Side-chain substitutions in a minibinder for an iron-sulfur cluster assembly accessory protein

The target was a bacterial iron-sulfur cluster assembly accessory protein, or possibly one domain of it. Its site combined a largely nonpolar surface with an acidic patch. The binding effects reported here may be plausible, but they and the structures behind them were computed, not measured.

Target sequence: MSENYGIIIDSSALARIKALRESGAFTAQTMLRVAVEGGGCSGFQYQIAPTDIVNDDDIVFDSAILIDEISAQYLKGSTVKFQNDLMSAMFVVDNPNATSSCGCSASFLIDPGAL

Starting binder, 75 residues: DNPMRRLRRMLRQRLKQFYMMIMLMFLKMMRRVRRAIKRSKDGGEARRLRRRLRRLKRGHKRFKRLMRRMLRRLQ

Computed backbone of the complex, before any changes:
Amino acid sequence: MSENYGIIIDSSALARIKALRESGAFTAQTMLRVAVEGGGCSGFQYQIAPTDIVNDDDIVFDSAILIDEISAQYLKGSTVKFQNDLMSAMFVVDNPNATSSCGCSASFLIDPGAL
Amino acid sequence: DNPMRRLRRMLRQRLKQFYMMIMLMFLKMMRRVRRAIKRSKDGGEARRLRRRLRRLKRGHKRFKRLMRRMLRRLQ
Repeated sequence: MSENYGIIIDSSALARIKALRESGAFTAQTMLRVAVEGGGCSGFQYQIAPTDIVNDDDIVFDSAILIDEISAQYLKGSTVKFQNDLMSAMFVVDNPNATSSCGCSASFLIDPGAL
Repeated sequence: DNPMRRLRRMLRQRLKQFYMMIMLMFLKMMRRVRRAIKRSKDGGEARRLRRRLRRLKRGHKRFKRLMRRMLRRLQ
């Protein structure tokens, strides 16, 4: 039984992954890994990258996105989206526990009360 | 809101952020060691890795207790 930590995958992200699979940029088994790592100017960073590898402690969302169980604890209540506007085309994480970020959502501070 | 209360709130916030970063570090290191134990083919290596894991678990618990105590003192 997997716990999803209230993490939501927005339809925009799912549609983008489907399009990447249909174009051949991803294989059918390729998923998007979303992870939280320590570092950066704000203390935490999102790492978002494609992968064909599923680890036994990964949580699978909608057969499209992988988040390891430790990262998921730092992403409680977050939404993974794909932003596509005139200025950007990228996957982003909307984390309600983030108290600041220092750019294109590459790093963030987190409210410890949320854990 | 007086300056001393504002300073204490700022220190508490910085301490909370430090706590969460070190907690992530401990959890990720323990994850790496657990995976290395699963892949170990040498009983001596597995024993050394399990000892490292126990030390990481103790350090993790001790750090958590210390930081919770410090954060309460800043309330």

The binder lay across the site with its first helix. Its K16 and Q17 rested against target P112 and L109, while M20, L24 and L27 covered a surface that included target V36, F44, I70, Y74 and I110. Further along, binder K28 paired with target E37 and D68, R31 with D57, and K38 with D56, and R35 hydrogen-bonded to target N55. Each step altered the best design so far, called the template, and was compared with it. Substitution positions refer to the binder.

The first step changed L to K at position 24, and the model rated the variant less likely to bind. The leucine had nestled among target V36, E37, F44 and Y74, whereas the lysine variant could not be placed reliably. Despite the nearby glutamate, this mostly nonpolar spot was probably a costly place to bury a charge. The template kept L24.

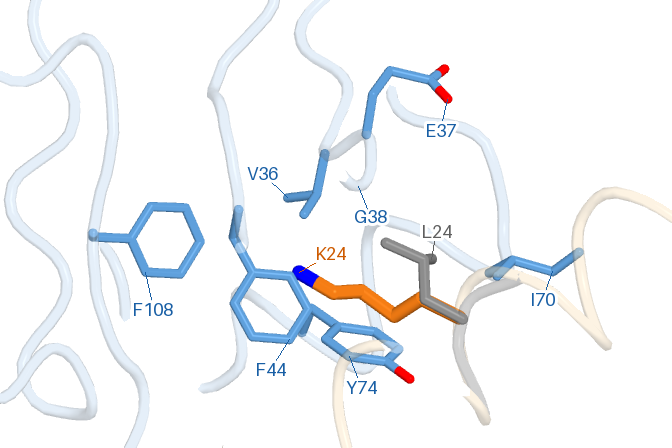
L to K at position 24, laid onto the template's pose near target V36, E37, F44 and Y74, with the old side chain gray, the new one orange and target residues blue. The close-ups each come from a single predicted structure, whose polar contacts are dashed; the text counts only contacts that most of the models share.

Next, M to Q at position 21 was paired with R to E at position 31. The predicted chance of binding fell, and the pair was discarded. Binder M21 had only grazed target G43 and F44, but R31 had lain against I70 and formed a salt bridge with D57. No dependable pose emerged. Repulsion between the new glutamate and target D57 was a plausible cause, although the glutamine may have contributed.

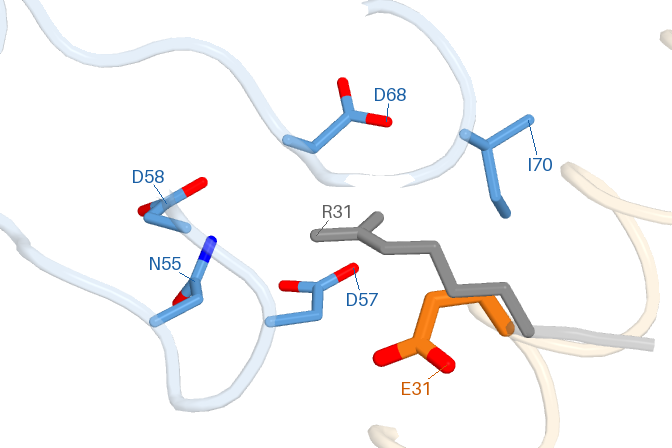
R to E at position 31, with target D57, D58, D68 and I70.

With L to I at position 27, the binder was far less likely to bind, by the model. The leucine had leaned on target I70, and the variant's placement was uncertain. Isoleucine branches closer to the backbone and suits a helix less well, but that single contact hardly explained so large a loss. Leucine stayed.

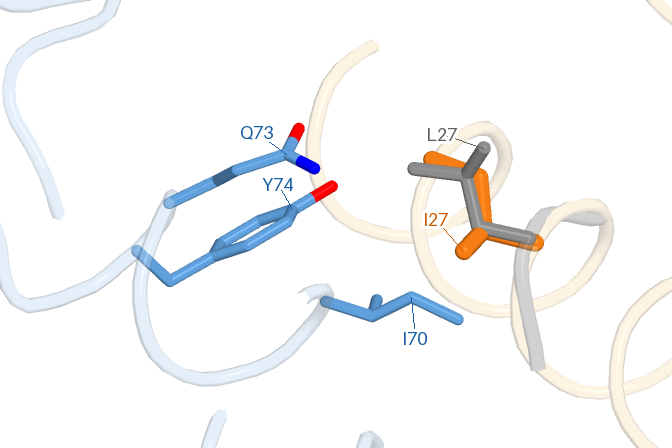
L to I at position 27, overlaid on the template's pose beside target I70, Q73 and Y74.

One step combined Q to R at position 13, M to F at position 21, L to F at position 24 and R to K at position 31. The modelled likelihood of binding was about the same, so the template stood. Binder F24 kept the leucine's partners and added target I70, F21 settled against G43 and F44, and R13 merely brushed P112. Binder K31 bridged target D57 and D68, while R35 exchanged its hydrogen bond to N55 for a salt bridge with D57. Aromatic rings evidently could fit here, but the added contacts brought no net gain.

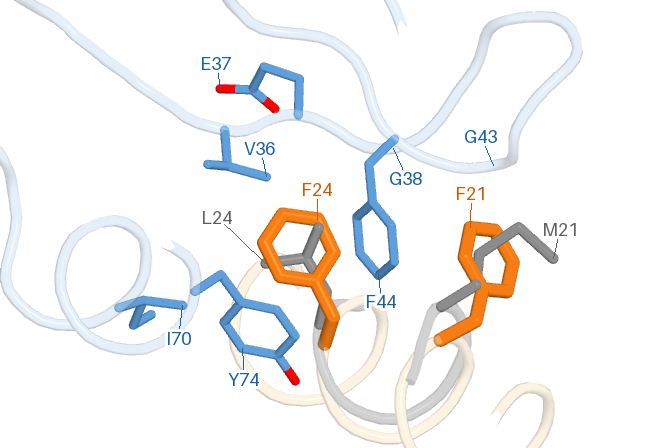
L to F at position 24 and M to F at position 21, with target V36, G43, F44, I70 and Y74.

Changing L to M at position 24 made binding less likely in the model, and the substitution was dropped. The leucine's packing around target V36, F44 and Y74 gave way to an unresolved pose. Since methionine is also nonpolar, shape seemed to matter too: a flexible, unbranched chain may fill this space less well than leucine or a phenyl ring.

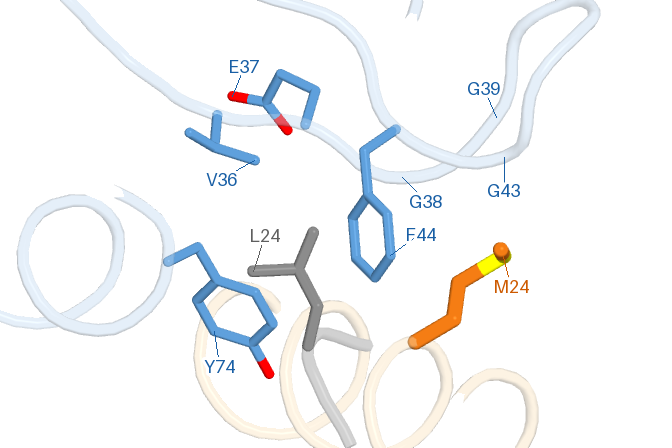
L to M at position 24, with target V36, E37, F44 and Y74.

K to E at position 28, together with K to S at position 38, left the design far less likely to bind, according to the model. Binder K28 had formed salt bridges with target E37 and D68 and hydrogen bonds to S71 and the V36 backbone, and K38 had paired with D56. The variant had no trustworthy placement and was set aside. Removing two positive charges and adding a negative one presumably spoiled the match with the acidic patch.

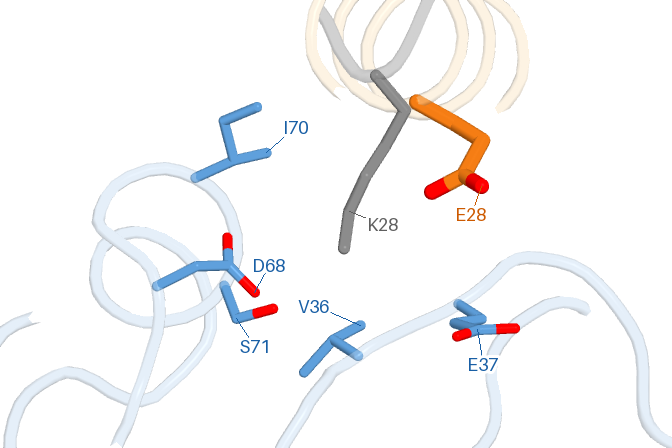
K to E at position 28, with target V36, E37, D68 and S71.

The following step made M to F at position 20 and L to G at position 24. Predicted binding became much less likely, and neither was retained. Binder M20 had spanned target F44, Y74, I110 and P112, adjoining the surface under L24. The model found no convincing arrangement for the variant. Glycine would leave a cavity and loosen the helix, while a rigid ring might not follow methionine's path, but their effects could not be separated.

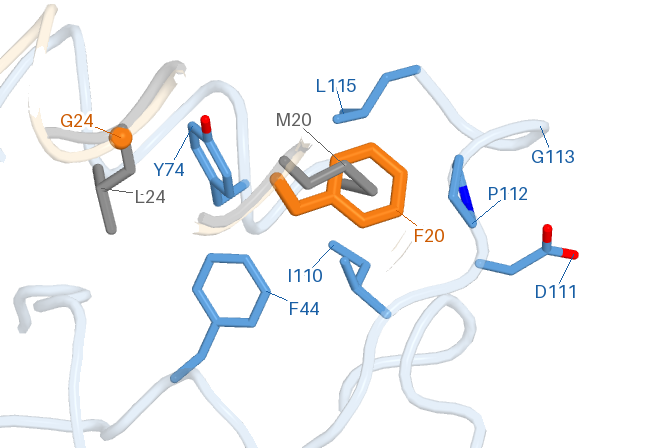
M to F at position 20 and L to G at position 24, laid onto the template's pose near target F44, Y74, I110 and P112.

For L to W at position 24 with K to Q at position 28, the model judged binding far less likely. The original residues had both touched target V36 and E37, and no firm pose survived their replacement. Tryptophan may have been too bulky for a space that accepted phenylalanine, and neutral glutamine could not reproduce the lysine's salt bridges. The template was unchanged.

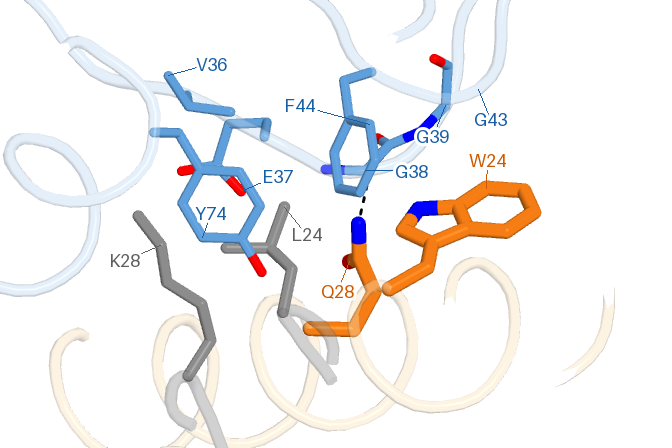
L to W at position 24 and K to Q at position 28, with target V36, E37, F44 and Y74.

Another step introduced Q to N at position 13, Q to Y at position 17, K to I at position 28 and K to R at position 38. This design was less likely to bind, by the model, and was not kept. Its contacts could not be read with confidence. Isoleucine could supply none of the polar bonds of binder K28, making it a natural suspect, though the tyrosine also added bulk where Q17 had met target L109.

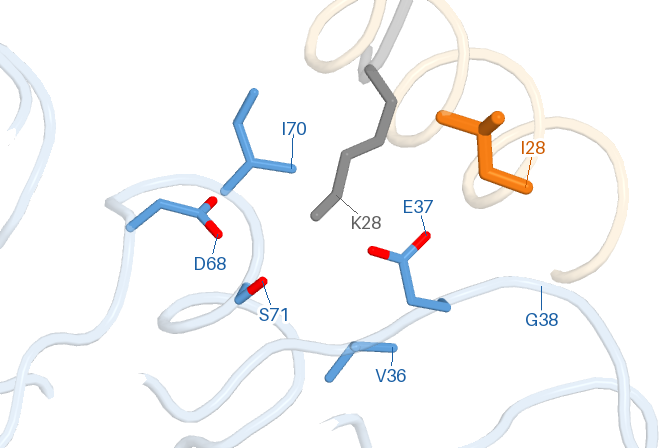
K to I at position 28, with target V36, E37, D68 and S71.

Q to L at position 13 raised the predicted likelihood of binding and entered the template. The glutamine had scarcely reached target T99, whereas leucine packed against P112, probably because the proline ring offered it a nonpolar face. Further along, binder R31 came to rest on target D68, and R35 lay against N55 and paired with D57, suggesting that the whole helix had settled differently.

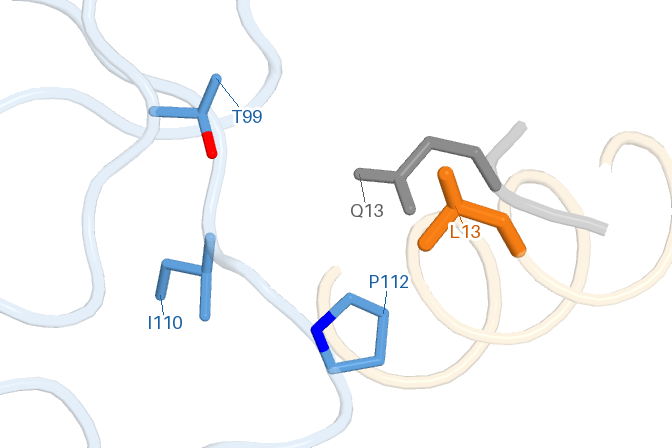
Q to L at position 13, with target T99, I110 and P112.

L to F at position 13 was then combined with Q to N at position 17, giving a binder that the model found far more likely to bind. Binder F13 covered target L109 as well as P112. Q17 had by then been resting on P112; the shorter N17 instead lay against L109 and hydrogen-bonded to the I110 backbone. Binder M21 also gained contact with target G38. Broader nonpolar cover beside a well-placed hydrogen bond could explain the gain, though neither substitution was tested alone. Both were carried forward.

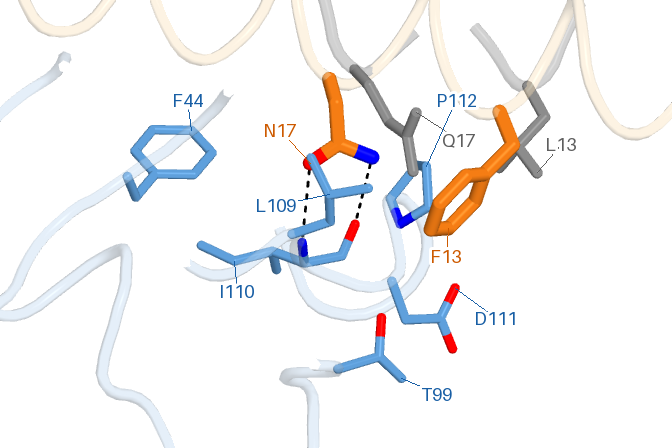
Q to N at position 17 and L to F at position 13, with target L109, I110 and P112.

L to R at position 27 sharply reduced the modelled chance of binding and was not adopted at this step. The leucine had packed against target I70, and the arginine variant lacked a reliable pose. Losing a compact nonpolar contact may have mattered, as may adding a charge to an already very basic helix, but no contacts were available to settle this.

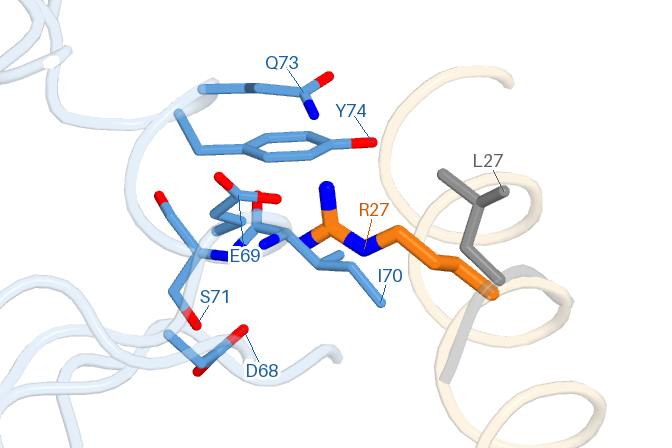
L to R at position 27, overlaid on the template's pose near target I70, Q73 and Y74.

When L to R at position 27 was accompanied by K to M at position 28, binding was predicted to be less likely than for the template, which stayed. Binder R27 still lay on target I70 and hydrogen-bonded to Q73, so arginine could be accommodated. M28 kept only the I70 contact, losing the lysine's bonds to target V36, E37 and S71. Binder R31 traded its salt bridge with target D68 for one with D58 and approached the like-charged target R33. These changes suggested a poorer polar fit, yet did not explain why the decline was milder than with arginine alone.

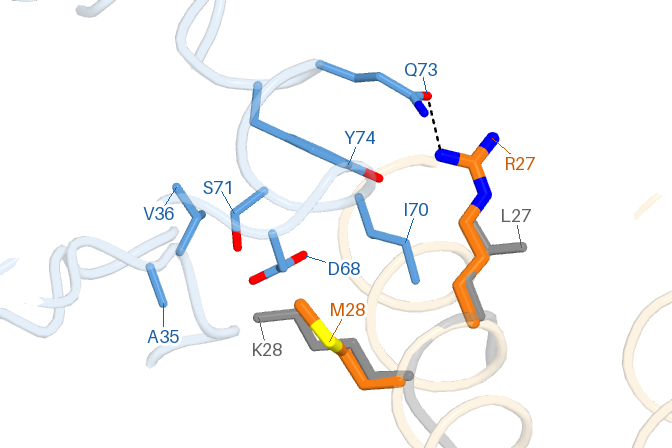
K to M at position 28 and L to R at position 27, with target V36, D68, I70, S71 and Q73.

After R to K at position 68, the design was about as likely to bind as before, by the model. This position lay in the binder's second helix, where neither residue made lasting contact with the target, and the charge was preserved. The template retained arginine.

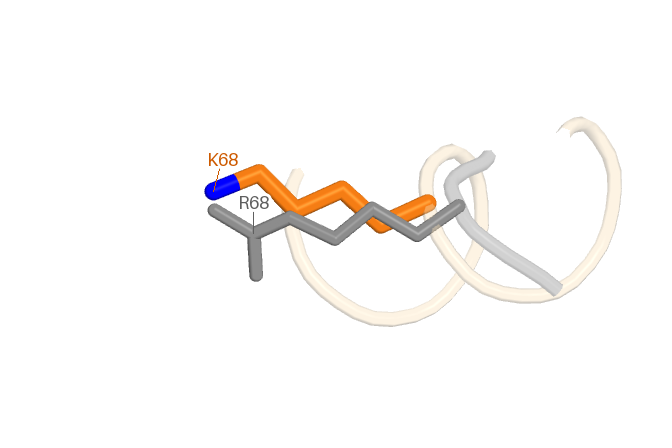
R to K at position 68, with no target residue close enough to be drawn.

K to R at position 28 with R to A at position 35 made predicted binding far less likely, and the pair was rejected. Binder R28 reproduced the lysine's contacts and added a salt bridge to target D68, but R31 lost its hold on that aspartate. A35 no longer reached target N55 or D57. The loss may have come from removing the arginine at 35, from competition for D68, or from both.

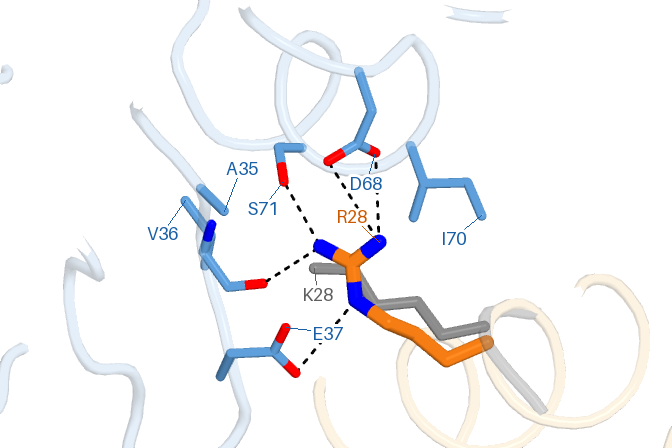
K to R at position 28, with target V36, E37, D68 and S71.

A further step made F to M at position 13, M to F at position 20, R to H at position 31 and R to N at position 35. By the model, the result was far less likely to bind. Binder M13 lost target L109, F20 lost I110, and M21 slipped off G38, although N17 gained packing on I110. Binder H31 offered target D57 a hydrogen bond in place of salt bridges to D57 and D68, and N35 made no stable contact. Both ends of the interface appeared weakened, and none of these substitutions was kept.

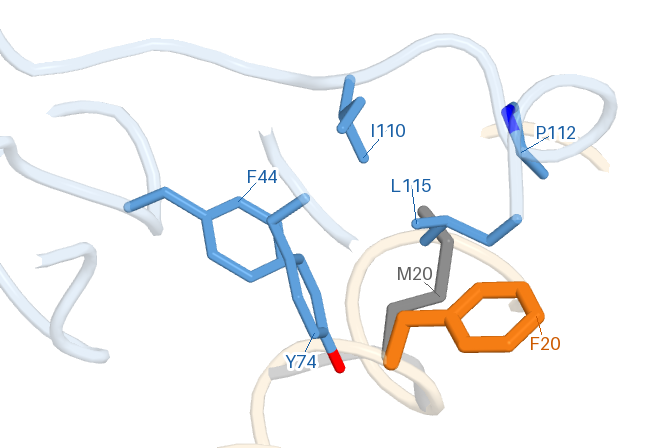
M to F at position 20, with target F44, Y74, I110, P112 and L115.

K to Q at position 16, I to M at position 22, M to D at position 23 and L to R at position 27 were made together. The model rated this design more likely to bind, and it became the template. The contacts did not explain why: binder Q16 stayed on target P112, M22 remained clear of the target, D23 only skimmed Y74, and R27 lay on I70 as leucine had. Binder D23, one helical turn from R27, might have stabilized it or offset its charge, which would fit the arginine's poorer showing earlier, but this was not isolated.

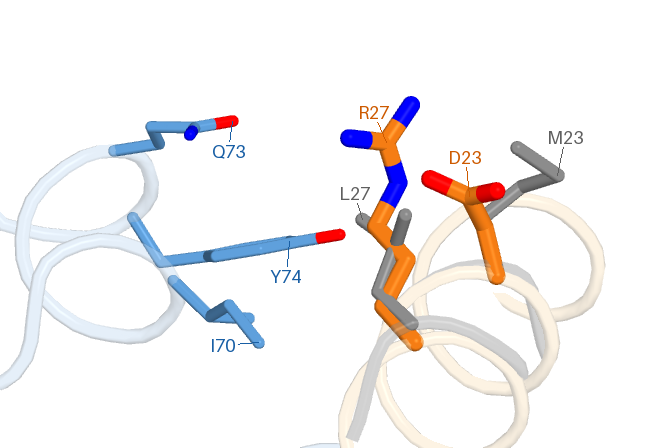
L to R at position 27 and M to D at position 23, with target I70, Q73 and Y74.

That design was the best overall, with a confidently modelled interface, and was predicted to be far more likely to bind than the starting binder. It carried F13, Q16, N17, M22, D23 and R27.

Final binder: DNPMRRLRRMLRFRLQNFYMMMDLMFRKMMRRVRRAIKRSKDGGEARRLRRRLRRLKRGHKRFKRLMRRMLRRLQ

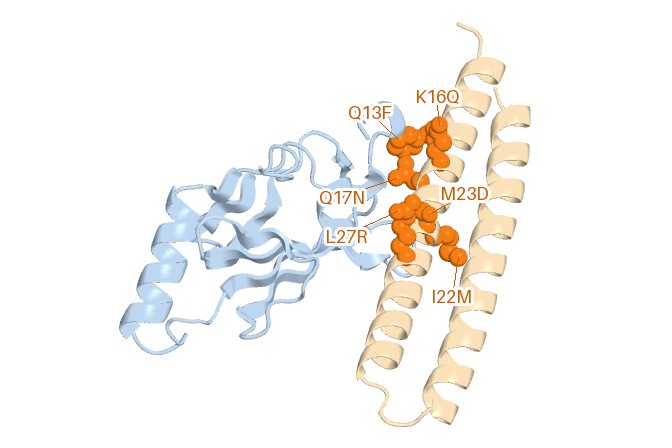
The final complex, with the target pale blue, the binder pale orange and the side chains that differ from the start as orange spheres.

Overall, the predictions favored a helix with nonpolar packing at one end of the interface and positive charge at the other. Binder position 13 was best served by a sizeable nonpolar side chain over target L109 and P112, ideally phenylalanine, paired with asparagine at 17 to bond to the I110 backbone. In the middle, the favored design kept methionine at 20, by target Y74 and P112, and leucine at 24, against V36, F44 and Y74. Phenylalanine at 24 was tolerated in combination, whereas designs with lysine, methionine, glycine or tryptophan there fared worse, as did both with phenylalanine at 20. Position 27 covered target I70 with leucine, or with arginine alongside Q16, M22 and D23; isoleucine or arginine introduced alone was disfavored.

Across the acidic patch, the predictions favored binder K28 facing target E37 and D68, R31 facing D57 and D68, R35 facing N55 and D57, and K38 facing D56. Every design that replaced K28 fell short of its template, although always with other substitutions present. The changes to avoid, by the model, were those that neutralized or reversed these charges or disturbed the close fit at position 24.